Designing a minibinder against Streptococcus MreC

The target is the cell shape-determining protein MreC from Streptococcus, or possibly one domain of it. Every structure and outcome here is computed, and no binding has been measured.

Target sequence: MITRSPVFWKQELTIDAGSSKGASENMLAIANGGLIGSVSKVEDHSTTINLLTNTENSDKISVKILHGSTEIYGIIVGYDKETELLKISQLNSNNDISAGDRVTTGGLGNFNVKDIPVGEVVATTHSSDYLTREVTVKLSADTKDLHVVELVGN

Starting binder: MKEEILKILDEIEKAEEDKEVKLGDFEVSLKPIEGGEKRKYKLRAVLPIPPDDLLRIIVYTNKPFTDEEFKKAIEEFKELVRKYLQ

Backbone model:
Amino acid sequence: MITRSPVFWKQELTIDAGSSKGASENMLAIANGGLIGSVSKVEDHSTTINLLTNTENSDKISVKILHGSTEIYGIIVGYDKETELLKISQLNSNNDISAGDRVTTGGLGNFNVKDIPVGEVVATTHSSDYLTREVTVKLSADTKDLHVVELVGN
Amino acid sequence: MKEEILKILDEIEKAEEDKEVKLGDFEVSLKPIEGGEKRKYKLRAVLPIPPDDLLRIIVYTNKPFTDEEFKKAIEEFKELVRKYLQ
């Protein structure tokens, strides 16, 4: 049983497999070849997934941006519904980032699975109050037509 | 057990009646859909697989499908079985 909220600011997915099947709160959700979200709630027989497209995103999923042979780490900090782009911030270096650079999960922190495809860089920007970089990313996975969901973690 | 699970999924794809199969931790069921949706039966399949110190839970969604979507979802699940089971 998969249920999606019709309210645009609350993008959740509920699956009918829970802790009795090994689901846990540190797991990431994969569908359509890429990351679609993270586990937010686990019950005995159901699991709730907070989708990347949820604008109330409180999950801090680490990512890795690949520029040539260089890896730059950051954190998913939000999603813009109008542009349909993921926002990444808290970058660990000022090394170059270009449009088209691949983004994968970084495997740091609570969500410790690395190398799940996330998307491709669209642009970098700077905050107006402090010249820190933000990165926008187009997601690899379609979150709208979901048939099979994989939970991954330990 | 990989070949057995793939065989069960082939049988589920062709089933025209309620069906439930459990093989170890693998579960699959084909159950009637209330409300008369396009597909008479919903499919549920769950296979928890812990490869390489990671636990993987493969869950098939049970929303109503067209026949084309149902076949696609079975094939997607088969691909995950082939990828993660020995």
């Amino acid at each position: 049983m998969i249920t999606r909220s019709p309210v645009f600011w609350k993008q959740e997915l509920t699956i009918d497999a829970g802790s009795s099947k090994g689901a846990s709160e540190n797991m990431l959700a994969i569908a359509n070849g890429g990351l679609i979200g993270s586990v937010s709630k686990v019950e005995d027989h159901s699991t709730t997934i907070n989708l990347l497209t949820n604008t109330e995103n409180s999950d801090k999923i680490s990512v890795k941006i690949l520029h040539g042979s260089t890896e730059i780490y950051g954190i998913i900090v939000g999603y813009d519904k109008e542009t349909e782009l993921l926002k990444i911030s808290q970058l660990n270096s000022n090394n170059d980032i270009s449009a088209g650079d691949r983004v994968t999960t970084g495997g740091l922190g609570n969500f410790n699975v690395k190398d799940i495809p996330v998307g491709e860089v669209v642009a970098t920007t700077h905050s107006s109050d402090y010249l820190t970089r933000e990165v926008t990313v187009k997601l690899s996975a379609d979150t709208k037509d979901l048939h099979v969901v994989e939970l991954v973690g330990n | 057990m990989k070949e057995e699970i793939l065989k069960i999924l082939d049988e589920i794809e062709k089933a025209e009646e309620d069906k439930e199969v459990k093989l170890g931790d693998f579960e699959v069921s084909l159950k009637p859909i209330e409300g008369g949706e396009k597909r008479k039966y919903k499919l549920r399949a769950v296979l928890p697989i812990p490869p390489d110190d990671l636990l993987r839970i493969i869950v098939y969604t049970n929303k109503p499908f067209t026949d084309e979507e149902f076949k696609k979802a079975i094939e997607e699940f088969k691909e995950l079985v082939r990828k993660y089971l020995q």

Residues belong to the binder unless marked as the target's. The 86-residue starting design lays its fourth strand against target Ile15, Gly22 and Leu151, while its second helix covers target His147 and Val148. Glu27, Arg44 and Arg56 form salt bridges with target Lys21, Asp16 and Glu150, respectively. Each step modifies the best design so far and is compared with it.

1. Following alanine 73 to histidine and glutamate 76 to valine, how does binding compare? Prediction: It is worse. The original helix residues rest on target His147 and Val148. The variant cannot be placed reliably, so its contacts are unknown, and the starting design stays.

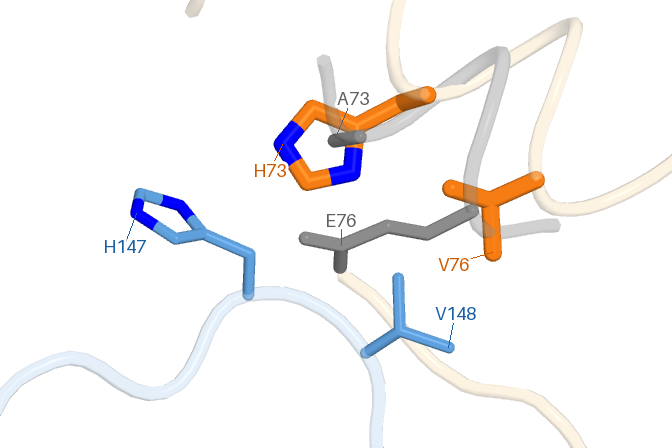
Alanine 73 to histidine and glutamate 76 to valine beside target His147 and Val148, with old side chains gray, new ones orange and target residues blue. Each close-up shows one of several predicted models, with close polar atoms joined by dashes; some don't hold up in repeat predictions, and the text doesn't count them.

2. Is binding better after arginine 56 to tyrosine and alanine 73 to serine? Prediction: No, it is worse. Tyrosine lacks the charge that pairs Arg56 with target Glu150, and serine puts a hydroxyl where Ala73 meets target His147. With the binder's position uncertain, neither can be blamed, and both are dropped.

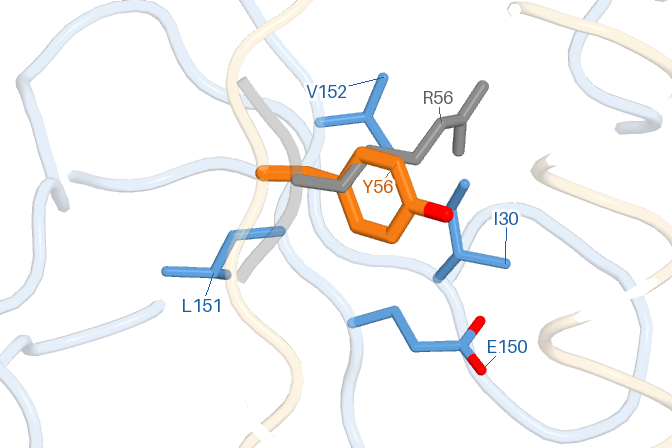
Arginine 56 to tyrosine near target Glu150 and Val152.

3. In which direction do arginine 56 to isoleucine and asparagine 62 to valine push binding? Prediction: Downward. These hydrophobic side chains can reproduce neither the salt bridge to target Glu150 nor the loop's hydrogen bond to the backbone of target Ile2. That may matter, but no dependable arrangement emerges. Neither is kept.

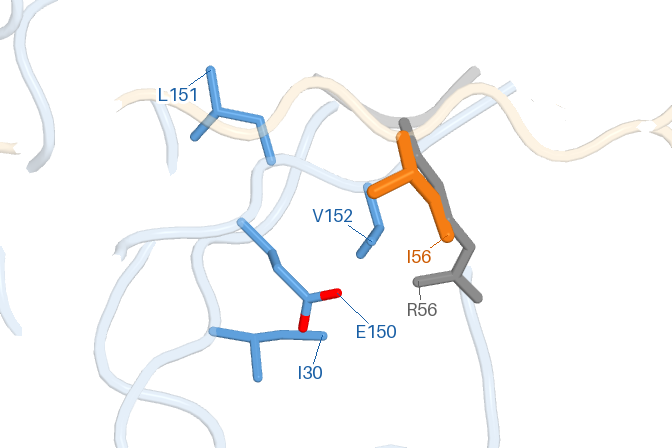
Arginine 56 to isoleucine near target Glu150 and Val152.

4. Would leucine 55 to histidine with alanine 73 to glutamine make a stronger or weaker candidate? Prediction: Weaker, it seems. Polar groups replace nonpolar ones that lie against target Gly22 and His147. The docking is too uncertain to explain the result, and the pair is discarded.

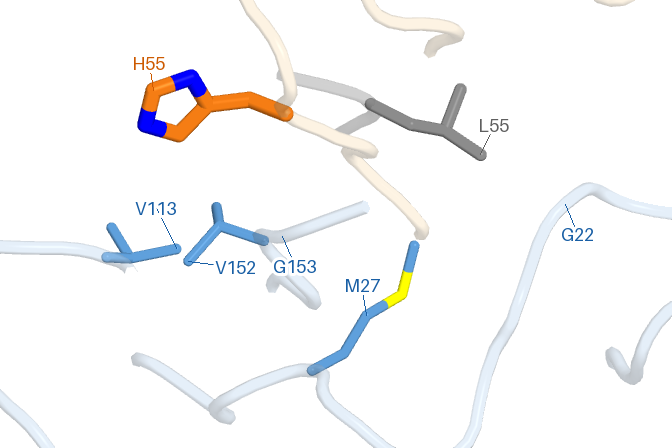
Leucine 55 to histidine near target Gly22 and Met27.

5. How does the binder fare with aspartate 53 to asparagine and leucine 80 to phenylalanine? Prediction: It binds worse. Asp53, in a loop, only grazes target Asn154, and the helix's Leu80 only brushes target Val148 and Glo150's side of the strand. The variant has no trustworthy placement, leaving the cause open, and is set aside.

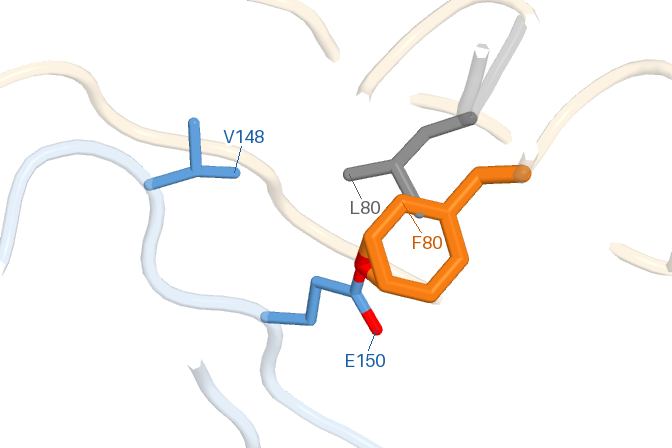
Leucine 80 to phenylalanine near target Val148 and Glu150.

6. Do proline 64 to glutamate and phenylalanine 70 to leucine improve binding? Prediction: Yes, greatly. Neither the loop position nor the helix position touches the target steadily, before or after. Elsewhere, Leu54 gains packing on target Gly153 and Thr61 on target Leu13 and Leu146, while Arg44 loses its salt bridge. The effect is presumably indirect, perhaps through freeing the loop from proline's constraint. Both substitutions are carried forward.

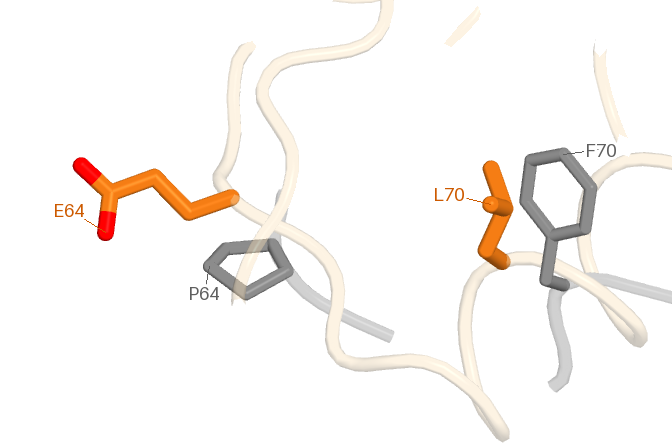
Proline 64 to glutamate and phenylalanine 70 to leucine, with no target residue close enough to draw.

7. Which way do leucine 55 to isoleucine and glutamate 76 to histidine move binding? Prediction: Sharply downward. Ile55 retains contact with target Met27 and the backbone hydrogen bond to target Gly153, but leaves target Gly22. His76 meets target Val148 as glutamate did. Val46, Leu54 and Thr61 also lose packing. Branching next to the backbone may fit poorly at 55, though the histidine could contribute. Both are dropped.

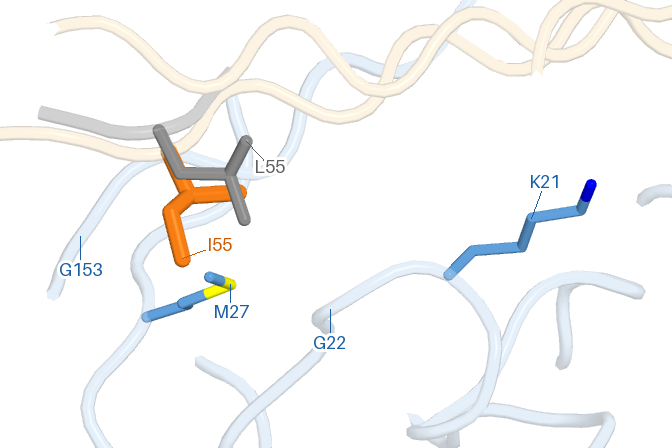
Leucine 55 to isoleucine near target Gly22, Met27 and Gly153.

8. Is the candidate stronger or weaker with threonine 61 to phenylalanine and alanine 73 to histidine? Prediction: Much weaker. Phe61 reaches target Val149 but loses target Leu13 and the hydrogen bond to the backbone of target Leu146. His73 adds a hydrogen bond to target His147, while Phe65 loses its packing there. Small side chains may suit these sites better, and neither substitution stays.

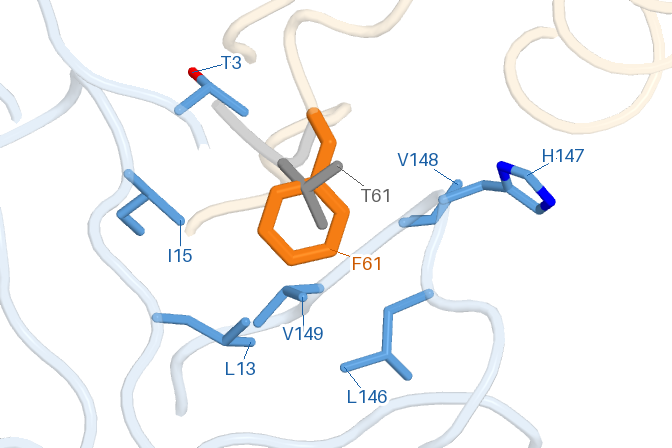
Threonine 61 to phenylalanine among target Leu13, Leu146, His147 and Val149.

9. After isoleucine 5 to valine and phenylalanine 65 to arginine, how does binding compare? Prediction: It is far better. Position 5, in the first helix, makes no steady target contact either way. Phe65 simply packs on target His147, whereas Arg65 also hydrogen bonds to its side chain and backbone. Lys63 and Arg44 gain salt bridges to target Asp145 and Asp16, respectively. Arginine's hydrogen bond donors are a plausible cause, though untested alone. Both substitutions are kept.

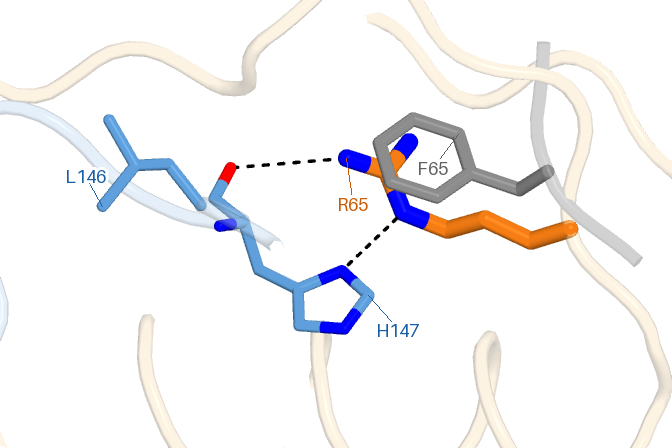
Phenylalanine 65 to arginine beside target Leu146 and His147.

10. Is binding better with glutamate 27 to serine and leucine 54 to lysine? Prediction: No, it is far worse. Ser27, on the second strand, gives up the salt bridge to target Lys21 and scarcely reaches it. Lys54 keeps target Val113 and Val152 but loses target Gly153. A charge may sit badly on this nonpolar patch, though the two effects cannot be separated. The pair is rejected.

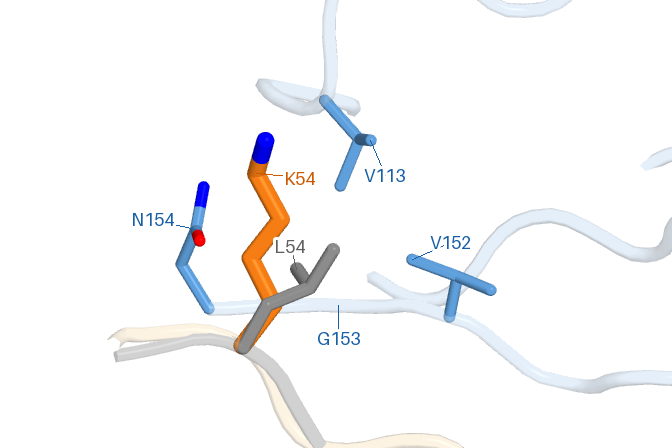
Leucine 54 to lysine near target Val113, Val152 and Gly153.

11. Where do leucine 54 to tyrosine and isoleucine 57 to phenylalanine push binding? Prediction: It stays about level. Tyr54 keeps leucine's contacts, reaches target Asn154 and hydrogen bonds to the backbone of target Lys114. Phe57 trades packing on target Gly22 for target Leu151, preserving its backbone hydrogen bond. The rings seem to fit without net benefit and are not adopted.

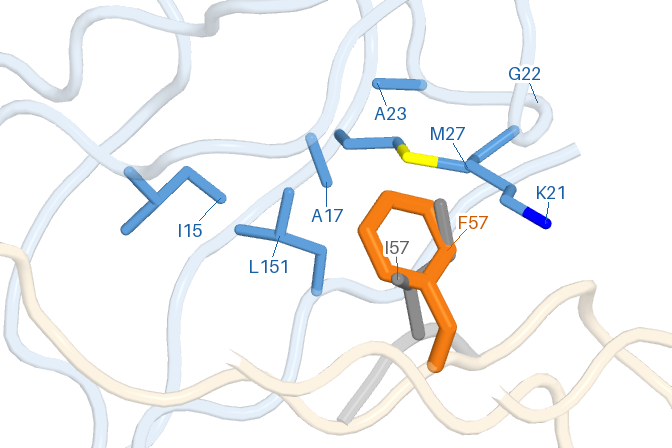
Isoleucine 57 to phenylalanine near target Gly22, Ala23, Met27 and Leu151.

12. Would proline 48 to valine with tyrosine 60 to serine be stronger or weaker? Prediction: Stronger, it seems. Val48 packs on target Lys21 as proline did, while Ser60 largely gives up tyrosine's contact with target Val148. Ile57 gains packing on target Lys21 as Glu27 loses it, and Arg44 exchanges its salt bridge for other contacts with target Asp16. Valine may suit the third strand better, or removing the ring may let the binder settle. Both go forward.

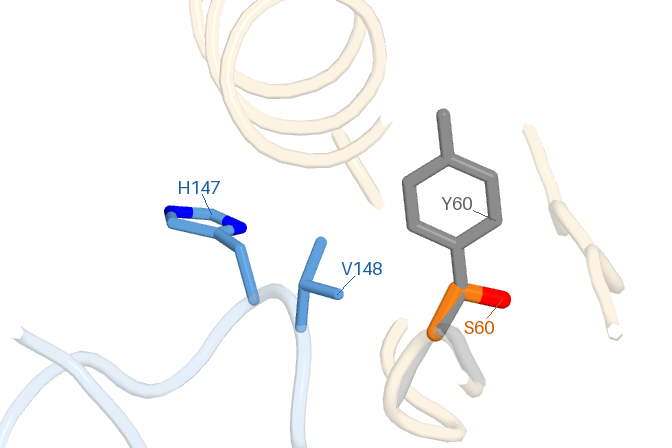
Tyrosine 60 to serine near target His147 and Val148.

13. Following leucine 55 to phenylalanine and isoleucine 57 to valine, how does the binder compare? Prediction: It binds comparably. Phe55 reproduces leucine's contacts. The shorter Val57 loses packing on target Lys21, Gly22, Ala23 and Met27. Both backbone hydrogen bonds survive, suggesting that strand pairing matters more than side-chain reach at 57. Neither is retained.

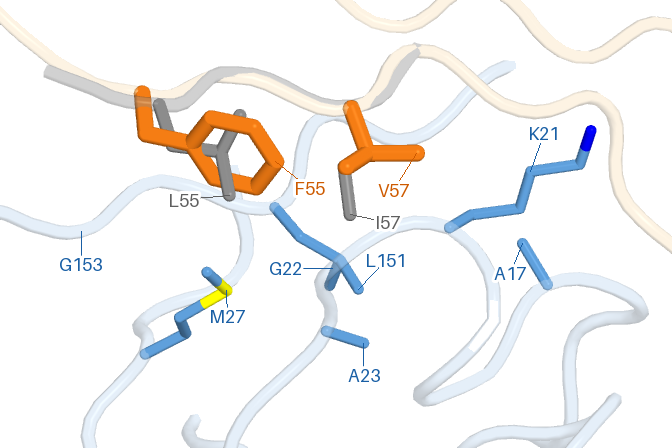
Isoleucine 57 to valine and leucine 55 to phenylalanine near target Gly22, Met27 and Leu151.

14. Is binding better after leucine 54 to glutamine and glutamate 76 to threonine? Prediction: No, it is much the same. Gln54 keeps target Val113 and Gly153 and adds a hydrogen bond to the backbone of target Asn112, so an uncharged polar group seems acceptable here. Thr76 keeps target Val148 but loses target His147. The best design so far stands.

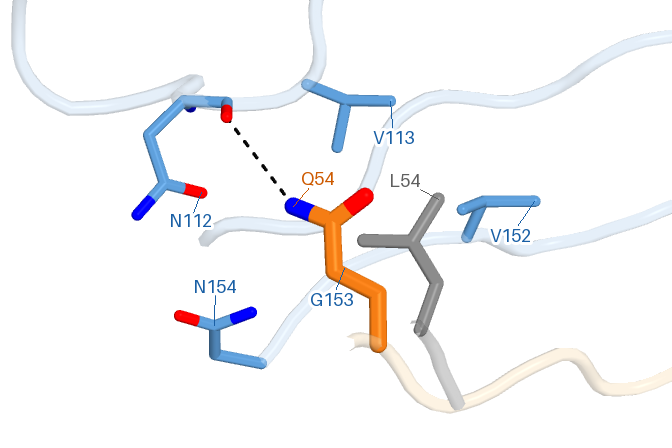
Leucine 54 to glutamine near target Asn112, Val113 and Gly153.

15. In which direction do serine 60 to isoleucine and leucine 70 to phenylalanine move binding? Prediction: Hardly at all. Like serine, Ile60 only skims target His147 and Val148, and position 70 still has no steady contact. Restoring phenylalanine suggests that Leu70 is not essential in this setting. Neither substitution is taken up.

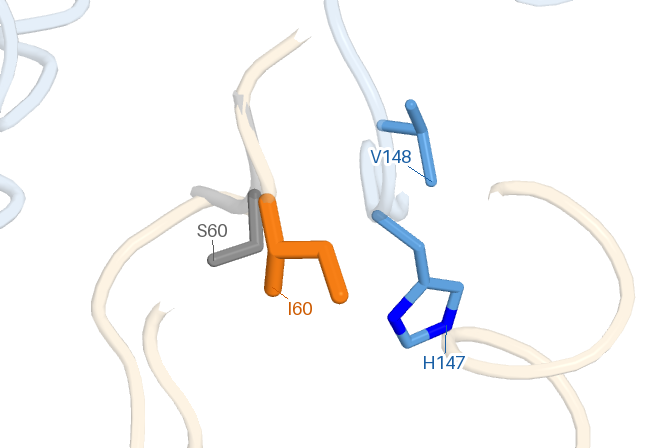
Serine 60 to isoleucine near target His147 and Val148.

16. Do lysine 72 to arginine and tyrosine 84 to phenylalanine give a stronger or weaker candidate? Prediction: Neither, it seems equivalent. Either positive side chain at helix position 72 pairs with target Asp145 and packs on target His147. Either ring at 84 is only marginally near target Glu150. The design stays as it is.

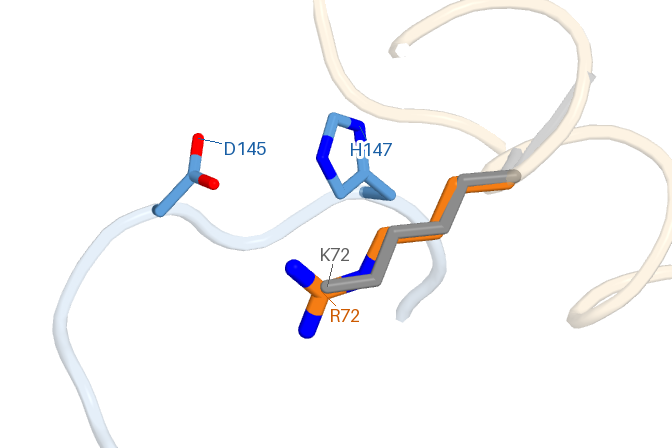
Lysine 72 to arginine beside target Asp145 and His147.

17. How does binding compare after glutamate 27 to lysine and glutamate 69 to arginine? Prediction: It is similar. Lys27 loses the salt bridge to target Lys21, while Arg69, on the helix, turns a like-charge encounter with target Asp145 into a salt bridge. The effects may cancel, or both may be small. Neither is kept.

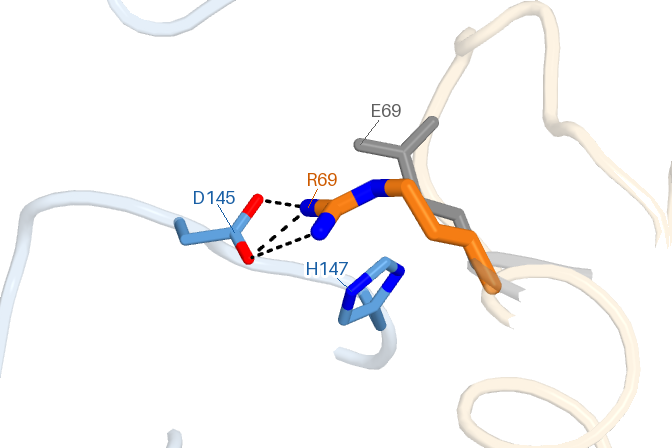
Glutamate 69 to arginine beside target Asp145 and His147.

18. Do arginine 44 to glutamate and phenylalanine 77 to methionine improve binding? Prediction: No, it is about unchanged. Glu44, on the third strand, loses arginine's packing and hydrogen bond to target Asp16 and brings a like charge near it. Met77 covers target Val148 as phenylalanine did. The Arg44 contacts appear dispensable, but the pair is not adopted.

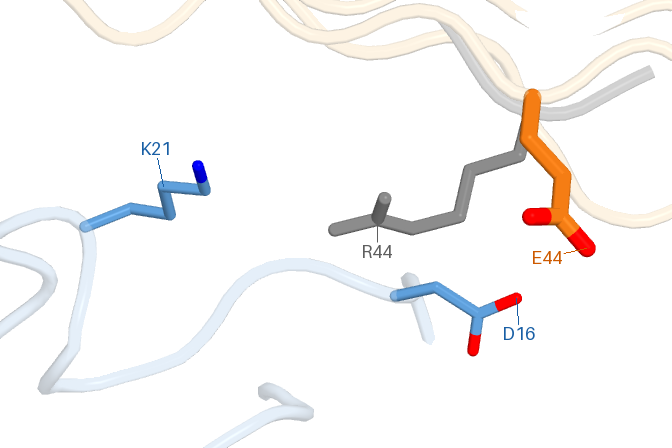
Arginine 44 to glutamate near target Asp16 and Lys21.

19. Which way do serine 60 to alanine and lysine 63 to arginine push binding? Prediction: It stays put. Ala60 is as peripheral as serine. Arg63 preserves the loop's salt bridge to target Asp145 and packing on target His147, so either positive residue seems to serve. Neither is carried forward.

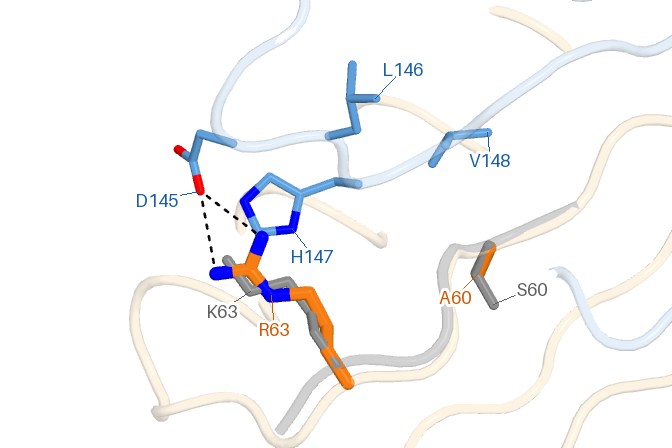
Lysine 63 to arginine and serine 60 to alanine near target Asp145, His147 and Val148.

The best design overall comes from step 12. It has a confidently modelled interface and is predicted to bind far better than the start. It carries isoleucine 5 to valine, proline 48 to valine, tyrosine 60 to serine, proline 64 to glutamate, phenylalanine 65 to arginine and phenylalanine 70 to leucine.

Final binder: MKEEVLKILDEIEKAEEDKEVKLGDFEVSLKPIEGGEKRKYKLRAVLVIPPDDLLRIIVSTNKERTDEELKKAIEEFKELVRKYLQ

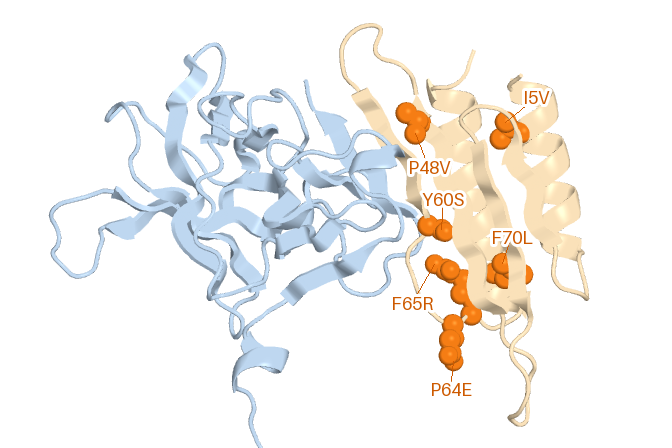
The final complex, with the target pale blue, the binder pale orange and side chains that differ from the start as orange spheres.

The predictions favor a binder that extends the target's sheet, with Leu55, Ile57, Val59 and Thr61 pairing backbone to backbone with target Gly153, Leu151, Val149 and His147. They favor leucine or phenylalanine at 55, hydrophobic side chains at 57 and 59, and a small hydrogen-bonding threonine at 61. Around target Asp145 and His147, they favor arginine at 65, positive residues at 63 and 72, and alanine at 73. Position 54 suits an uncharged side chain covering target Val113 and Gly153, and 77 a hydrophobic one over target Val148. Arg56 opposite target Glu150 is worth retaining, while the charges at 44 and 69 appear more negotiable.

Variants with lysine at 54, isoleucine or histidine at 55, an uncharged residue at 56, phenylalanine at 61 or anything larger than alanine at 73 are all predicted to bind worse. Each comes paired with another substitution, so these are cautions rather than isolated effects.